The target is a VRR-NUC domain protein from Eubacteriales.

Target sequence: MLESTLEQAVRKYIKSLGGQAFKWVSPGETGVPDRICILPGGKVIFIELKRPGRKNGLSERQKKIARVLEALDCKVWCINSMEDLKARIENEI

Starting antibody Fv, with heavy (HC) and light (LC) chains each numbered sequentially: VH: QVQLQESGPGLVKPSETLSLTCSISGVSMSSHVWSWIRQSPGKGLEWIGYIDVDGPINYNPSLKSRLTISVDTSKNQFSLKITSVTAADTAVYYCASAEVEYDLIFEYWGQGTPVTVSS VL: EIVLTQSPATLSVSPGGRASLSCRASQSIGDELSWYQQKPGQAPRLVIYGASSLATDISPRFSGSRSGTDFNLTISRMQSGDFAVYFCQQSDNGKSTFGQGTKLEIK

Modelled complex:
Amino acid sequence: MLESTLEQAVRKYIKSLGGQAFKWVSPGETGVPDRICILPGGKVIFIELKRPGRKNGLSERQKKIARVLEALDCKVWCINSMEDLKARIENEI
Amino acid sequence: QVQLQESGPGLVKPSETLSLTCSISGVSMSSHVWSWIRQSPGKGLEWIGYIDVDGPINYNPSLKSRLTISVDTSKNQFSLKITSVTAADTAVYYCASAEVEYDLIFEYWGQGTPVTVSS
Amino acid sequence: EIVLTQSPATLSVSPGGRASLSCRASQSIGDELSWYQQKPGQAPRLVIYGASSLATDISPRFSGSRSGTDFNLTISRMQSGDFAVYFCQQSDNGKSTFGQGTKLEIK
Repeated sequence: MLESTLEQAVRKYIKSLGGQAFKWVSPGETGVPDRICILPGGKVIFIELKRPGRKNGLSERQKKIARVLEALDCKVWCINSMEDLKARIENEI
Repeated sequence: QVQLQESGPGLVKPSETLSLTCSISGVSMSSHVWSWIRQSPGKGLEWIGYIDVDGPINYNPSLKSRLTISVDTSKNQFSLKITSVTAADTAVYYCASAEVEYDLIFEYWGQGTPVTVSS
Repeated sequence: EIVLTQSPATLSVSPGGRASLSCRASQSIGDELSWYQQKPGQAPRLVIYGASSLATDISPRFSGSRSGTDFNLTISRMQSGDFAVYFCQQSDNGKSTFGQGTKLEIK
């Protein structure tokens, strides 16, 4: 397993808050978020890791799936740094 | 060259339904996300909602209960309805769009159409 | 609800000068901030997206920057066509709000 440094940091940080960050594998659906993060209190957050060289950090297919989740009032965060993630998490706790 | 143009009645009576259409040319509707935005002197620019032809519709939560956005791909049009209008709905209404990867980054705009809610 | 607060409300700049406009978000939005220019009787025009990316056909005299939840639009060597109202817009998580605008006028 070659998990990126950012992916490892995200997993460790979420765990430090008493939560879990699960890798989302969807064989029948491409473009799902990289991680499903669950925080104490049952808060569900979907996290996409930004890819260098994309205008908004997400592919067309990832944007389509994100819109489906967002229209269901789910949080889908596109993260390129731990600083971004921590700042967003502070709004949720 | 993407072109958008709003059309609809410029005057609507209170409690009635505001109904607007945006006509599109120069692009397939499935390649963009289509939004309605309005602008008033008192409230500035306000995003109303979007429709993704092959995906969801999403509305501004403050207006959601009164909104319907729909699309007719055979006519290259998408529409806005706002029910139970009041003077607060008086504004210039714009349709706007972005390519599907840009979502709500509005590169393309119609010219705007003024709508007044008045007896 | 994410509130964008722009400052100043009005900024006076001499032709050839430099303008700096501020937009503050009420919570973290990452880089999901765009800037629009609007002249009287016209629709808004996109100038910056993704906090710092230049829109199509916009002069590189325009630049955007971010520090946390504080965003800035800078216009160098002001030209007559740059005097307009500027709006910031956030598009975080599939919804959008706009700032109230900054009027950039000739000094």

All structures and binding outcomes here are computed, and none is measured.

## Step 1: Charges on both chains

HC D52 and LC D92 form salt bridges with target R67 and R88, respectively, and HC N58 touches target A71. What does HC D52Q + HC N58D + LC D92H do?

Predicted affinity falls sharply, and no reliable binding pose emerges. Removing two acidic partners of target arginines is the likely cost, though neither swap is tested alone.

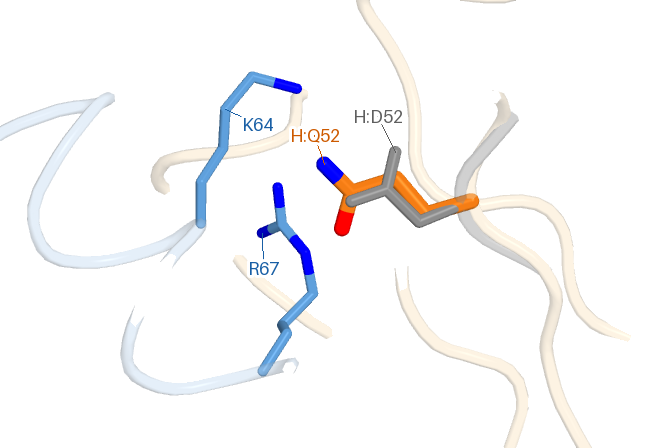
HC D52Q is overlaid on the parent pose near target K64 and R67, with the old side chain gray, the new orange and target residues blue. Throughout, dashed lines are the polar contacts of just the one model drawn; the text counts only contacts that most of the models share.

## Step 2: The third loops

HC Y102 hydrogen-bonds to target K55, while LC D92 pairs with target R88. LC N93 bonds to the backbone of target C74 and V76. How does HC Y102D + LC D92K + LC N93D fare?

It is expected to reduce affinity greatly, leaving the pose uncertain. Lysine could repel target R88, and aspartate lacks asparagine's hydrogen-bond donor.

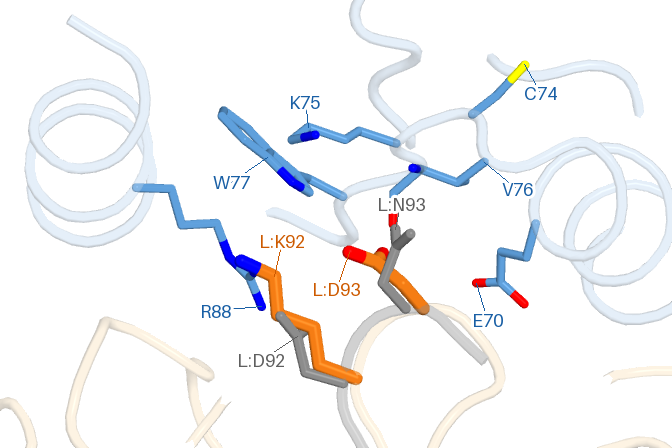
LC N93D and LC D92K are overlaid on the parent pose near target C74, V76 and R88.

## Step 3: A proline and two aspartates

HC P56 rests against target R67, V68 and A71. LC D31 and LC D92 pair with target K50 and R88. What follows from HC P56R + LC D31S + LC D92N?

Predicted affinity falls steeply, with no dependable pose. Losing two acids while adding an arginine probably suits this basic surface poorly.

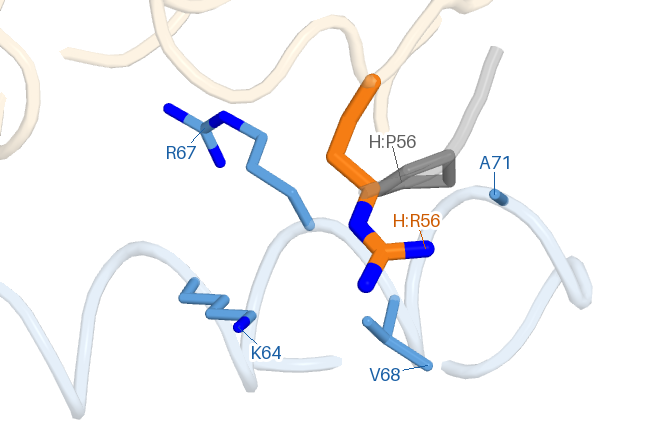
HC P56R is shown with target K64, R67, V68 and A71.

## Step 4: Two tyrosines and a serine

HC Y50 lies against target R67, HC Y102 touches and hydrogen-bonds to target K55, and LC S28 meets target A87 and R88. What about HC Y50W + HC Y102M + LC S28V?

Predicted affinity rises, and this becomes the parent sequence. All three positions keep their packing partners, though the tyrosine's hydrogen bond goes. HC E99 gains a salt bridge with target K55, and HC V100 reaches target K64. These additions may explain the gain, which cannot be assigned to one swap.

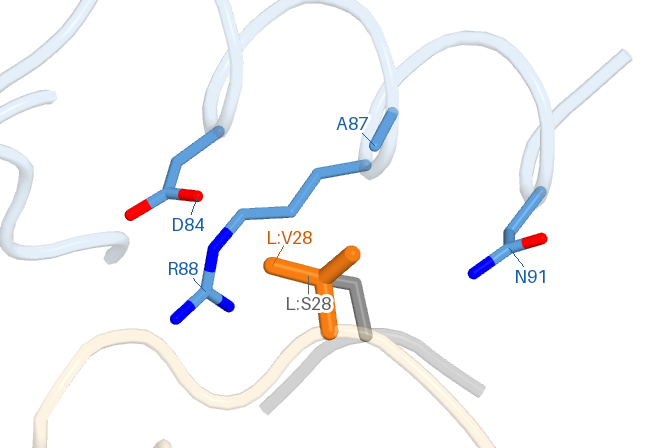
LC S28V is shown with target D84, A87, R88 and N91.

## Step 5: Around a glycine

HC D52 pairs with target R67, LC N93 bonds to the backbone of target C74 and V76, and LC G94's backbone bonds to target E70. Where does HC D52Q + LC N93D + LC G94W lead?

A large fall in affinity is predicted, and the pose is unresolved. Besides the lost charge pair and donor, tryptophan may distort a loop that relies on glycine's flexibility.

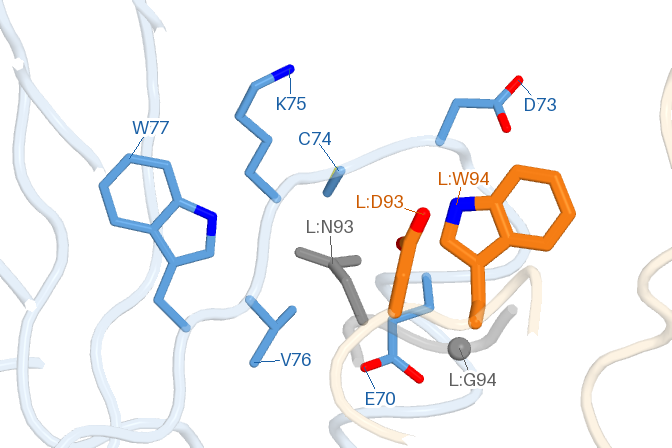
LC N93D and LC G94W are overlaid on the parent pose near target E70, C74 and V76.

## Step 6: Larger side chains

HC V100 contacts target E60 and K64, and its backbone bonds to target R67. LC G30 grazes target D84 and R88, and LC E32 grazes target K50, K63 and C78. What is the effect of HC V100Y + LC G30R + LC E32L?

The swaps are expected to reduce affinity severely, and no convincing pose remains. Tyrosine may crowd the target helix, while both LC swaps shift the charge positive near basic residues.

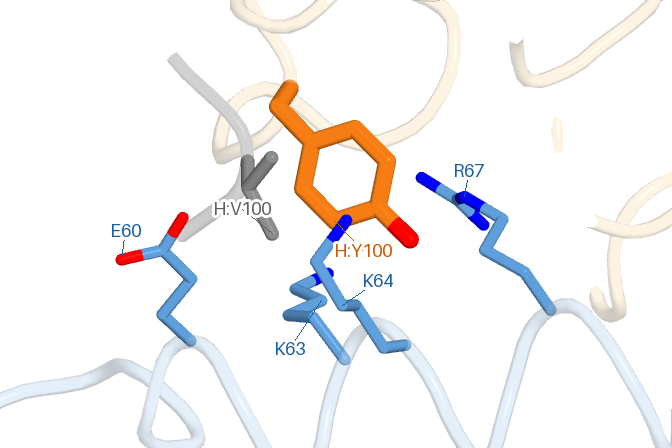
HC V100Y is shown with target E60, K63, K64 and R67.

## Step 7: Moving a proline

HC P56 touches target R67, V68 and A71, and HC N58 skims target E70 and A71. HC D103 forms salt bridges with target K63 and R67. How does HC P56A + HC N58T + HC D103P compare?

Predicted affinity falls far below the parent's, without a trustworthy pose. Proline cannot replace either salt bridge and may also bend the loop.

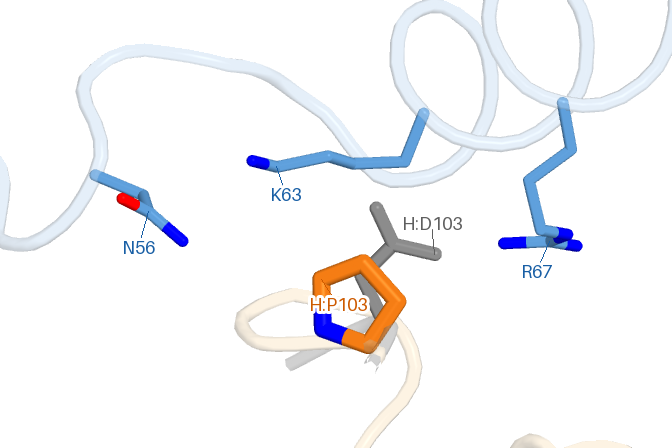
HC D103P is shown with target N56, K63 and R67.

## Step 8: A glutamate and two light contacts

HC E101 bonds through its backbone to target N56. LC G30 brushes target D84 and R88, and LC Y49 brushes target K55. What happens with HC E101M + LC G30A + LC Y49R?

Predicted affinity falls. The methionine lies against target S59, E60 and K63, but the backbone bond goes, and the arginine finds no steady partner. Despite new contacts elsewhere, HC E99 loses its salt bridge with target K55, suggesting an unfavorable loop shift.

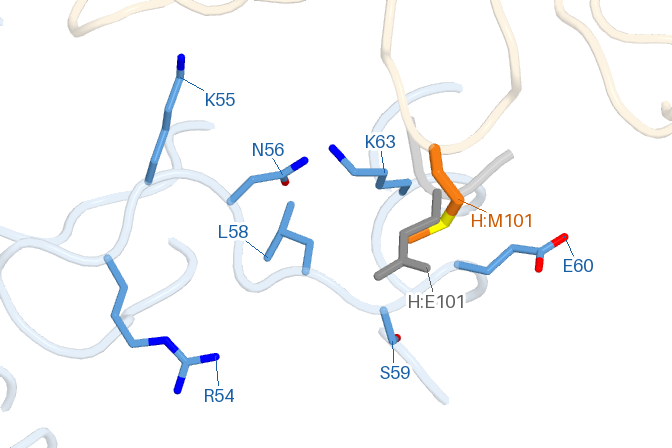
HC E101M is shown with target N56, S59, E60 and K63.

## Step 9: Redistributing glutamates

HC E101 bonds to target N56, LC E32 lightly touches target K50, K63 and C78, and LC N93 bonds to the backbone of target C74 and V76. What comes of HC E101L + LC E32Q + LC N93E?

This combination is expected to reduce affinity. The leucine touches target E60, and the glutamine makes no lasting contact. LC E93 pairs with target K75 and R88 and bonds to target W77, but sits near the like-charged target E92. These gains apparently cannot offset the lost bonds to target N56, C74, V76 and K55.

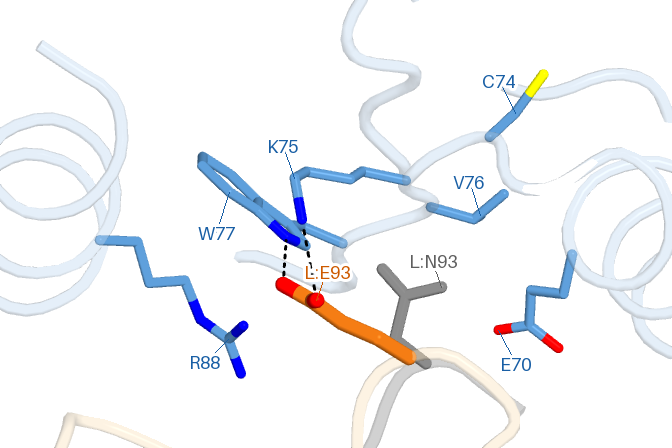
LC N93E is shown with target C74, K75, V76, W77 and R88.

## Step 10: Two amides and an isoleucine

HC W50 lies against target R67. HC V100 contacts target E60 and K64, with a backbone bond to R67, and LC V28 touches target A87 and R88. What does HC W50Q + HC V100I + LC V28N bring?

It is expected to enhance affinity and becomes the parent sequence. HC Q50 hydrogen-bonds to target R67, and LC N28 to target D84 and R88. HC I100 keeps the packing but loses the backbone bond, while HC D52 adds a salt bridge with target K64. Amides can both donate and accept hydrogen bonds, which plausibly suits these charged patches, though the credit is shared.

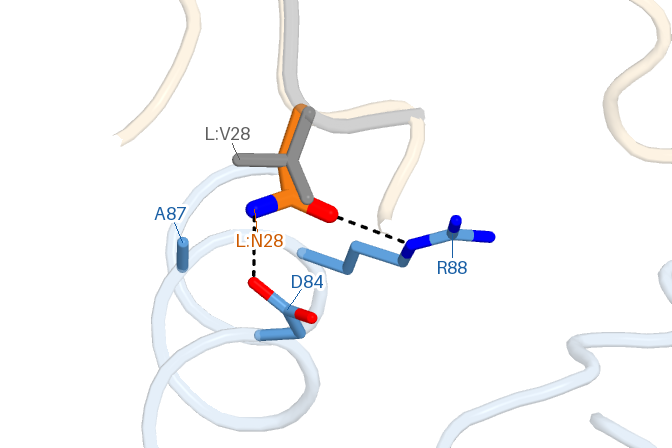
LC V28N is shown with target D84, A87 and R88.

## Step 11: Three hydroxyls

HC Q50 hydrogen-bonds to target R67, LC N28 bonds to target D84 and R88, and LC D92 pairs with that same R88. Which way does HC Q50Y + LC N28S + LC D92S move the prediction?

Predicted affinity falls. HC Y50 and LC S28 offer only packing, and LC S92 hardly reaches target R88. LC E32 switches from target K50 to R88, and LC R66 loses its salt bridge with target D84. The thinner polar network is the probable cause.

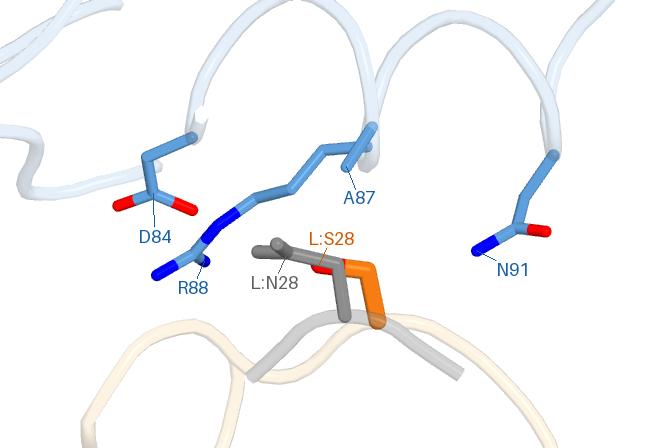
LC N28S is shown with target D84, A87, R88 and N91.

## Step 12: Exchanging polarity

HC I100 contacts target E60 and K64. LC N28 bonds to target D84 and R88, which LC G30 just grazes. How does HC I100N + LC N28L + LC G30H turn out?

Predicted affinity falls heavily, and the pose is indeterminate. Asparagine may pack less well than isoleucine, and leucine cannot make the amide's hydrogen bonds.

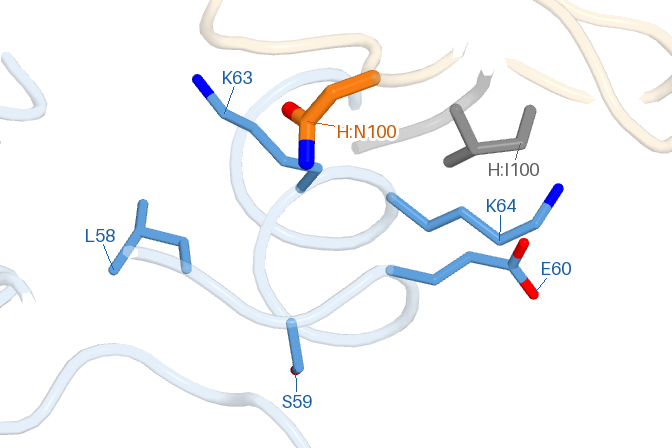
HC I100N is overlaid on the parent pose near target E60, K63 and K64.

## Step 13: Isoleucines and proline

HC P56 touches target R67, V68 and A71, LC E32 pairs with target K50, and LC G94's backbone bonds to target E70. What results from HC P56I + LC E32I + LC G94P?

A steep fall in affinity is expected, with no settled pose. The salt bridge becomes impossible, and proline lacks the backbone NH that glycine may offer target E70.

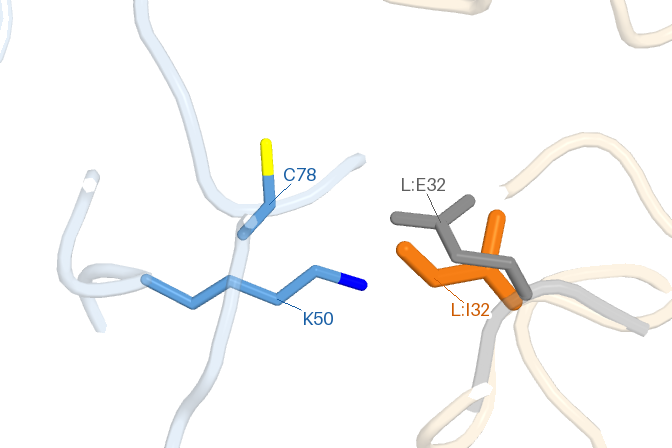
LC E32I is overlaid on the parent pose near target K50 and C78.

## Step 14: Two aspartates and a serine

HC M102 rests on target K55, LC N28 bonds to target D84 and R88, and LC N93 bonds to the backbone of target C74 and V76. What does HC M102D + LC N28S + LC N93D change?

Predicted affinity falls drastically, and no credible pose appears. Both aspartates also feature in step 2, suggesting that negative charge cannot substitute for packing or backbone recognition.

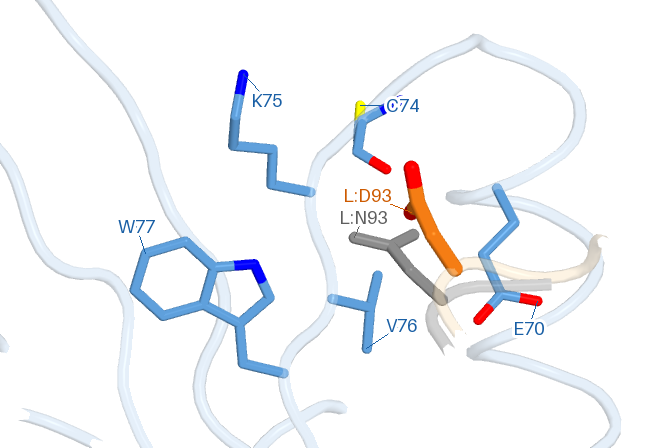
LC N93D is overlaid on the parent pose near target C74, K75 and V76.

## Step 15: Aromatic rings

HC I57 skims target A71, LC I29's backbone bonds to target R88, and LC N93 bonds to the backbone of target C74 and V76. What is predicted for HC I57F + LC I29L + LC N93F?

The swaps are expected to reduce affinity greatly, leaving no clear pose. Phenylalanine at LC 93 adds bulk and cannot make the amide's bonds, a likely contributor.

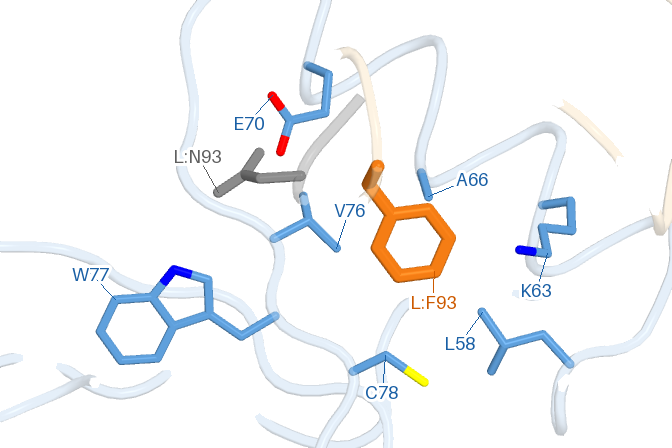
LC N93F is shown with target E70, V76, W77 and C78.

## Step 16: Three polar contacts

HC D52 pairs with target K64 and R67, LC N28 bonds to target D84 and R88, and LC E32 pairs with target K50. How does HC D52N + LC N28H + LC E32L perform?

Predicted affinity falls sharply, without a reliable pose. Neutralizing both acids removes their salt bridges, which probably matters, although the histidine may also contribute.

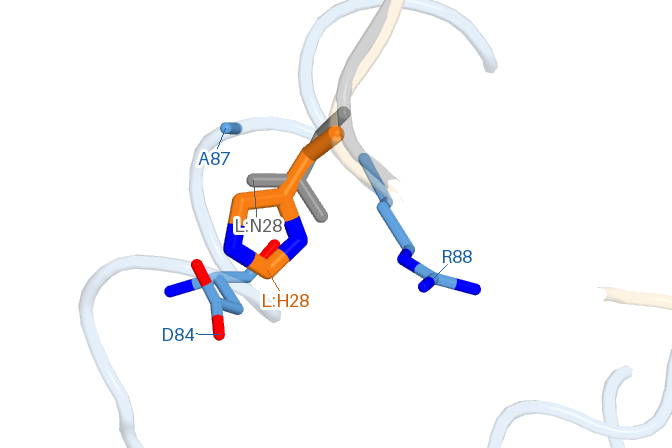
LC N28H is overlaid on the parent pose near target D84, A87 and R88.

## What the target wants

The best design overall comes from step 10 and differs from the start by HC Y50Q + HC V100I + HC Y102M + LC S28N. Its predicted affinity is far higher than the start's, and its modelled interface is moderately confident.

Final sequence: VH: QVQLQESGPGLVKPSETLSLTCSISGVSMSSHVWSWIRQSPGKGLEWIGQIDVDGPINYNPSLKSRLTISVDTSKNQFSLKITSVTAADTAVYYCASAEIEMDLIFEYWGQGTPVTVSS VL: EIVLTQSPATLSVSPGGRASLSCRASQNIGDELSWYQQKPGQAPRLVIYGASSLATDISPRFSGSRSGTDFNLTISRMQSGDFAVYFCQQSDNGKSTFGQGTKLEIK

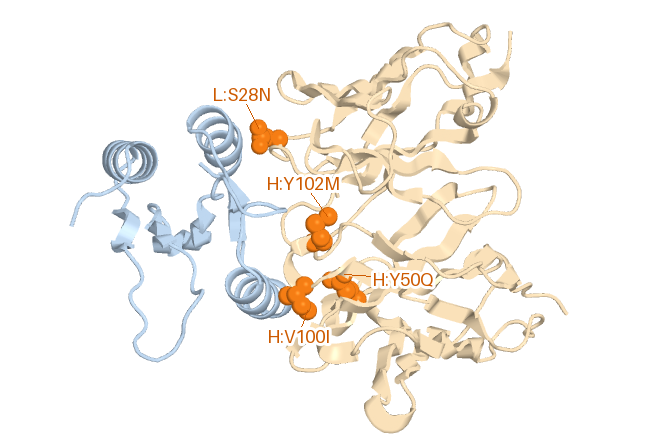
The final complex shows the target in pale blue, the binder in pale orange and the changed side chains as orange spheres.

The predictions favor acids facing the target's basic residues: HC D52 and HC D103 around target K63, K64 and R67, HC E99 and HC E107 at target K55, LC E32 at target K50, and LC D92 at target R88. They favor amides at HC 50 for target R67, LC 28 for target D84 and R88, and LC 93 for the backbone of target C74 and V76. Moderately sized nonpolar residues suit HC 100 against target E60 and K64, and HC 102 against target K55.

Because every step combines swaps, these preferences are inferences. The predictions favor keeping HC P56, HC E101 and LC G94, and argue against neutralizing the paired acids, adding positive charge near basic residues, or placing an acid or aromatic ring at LC 93.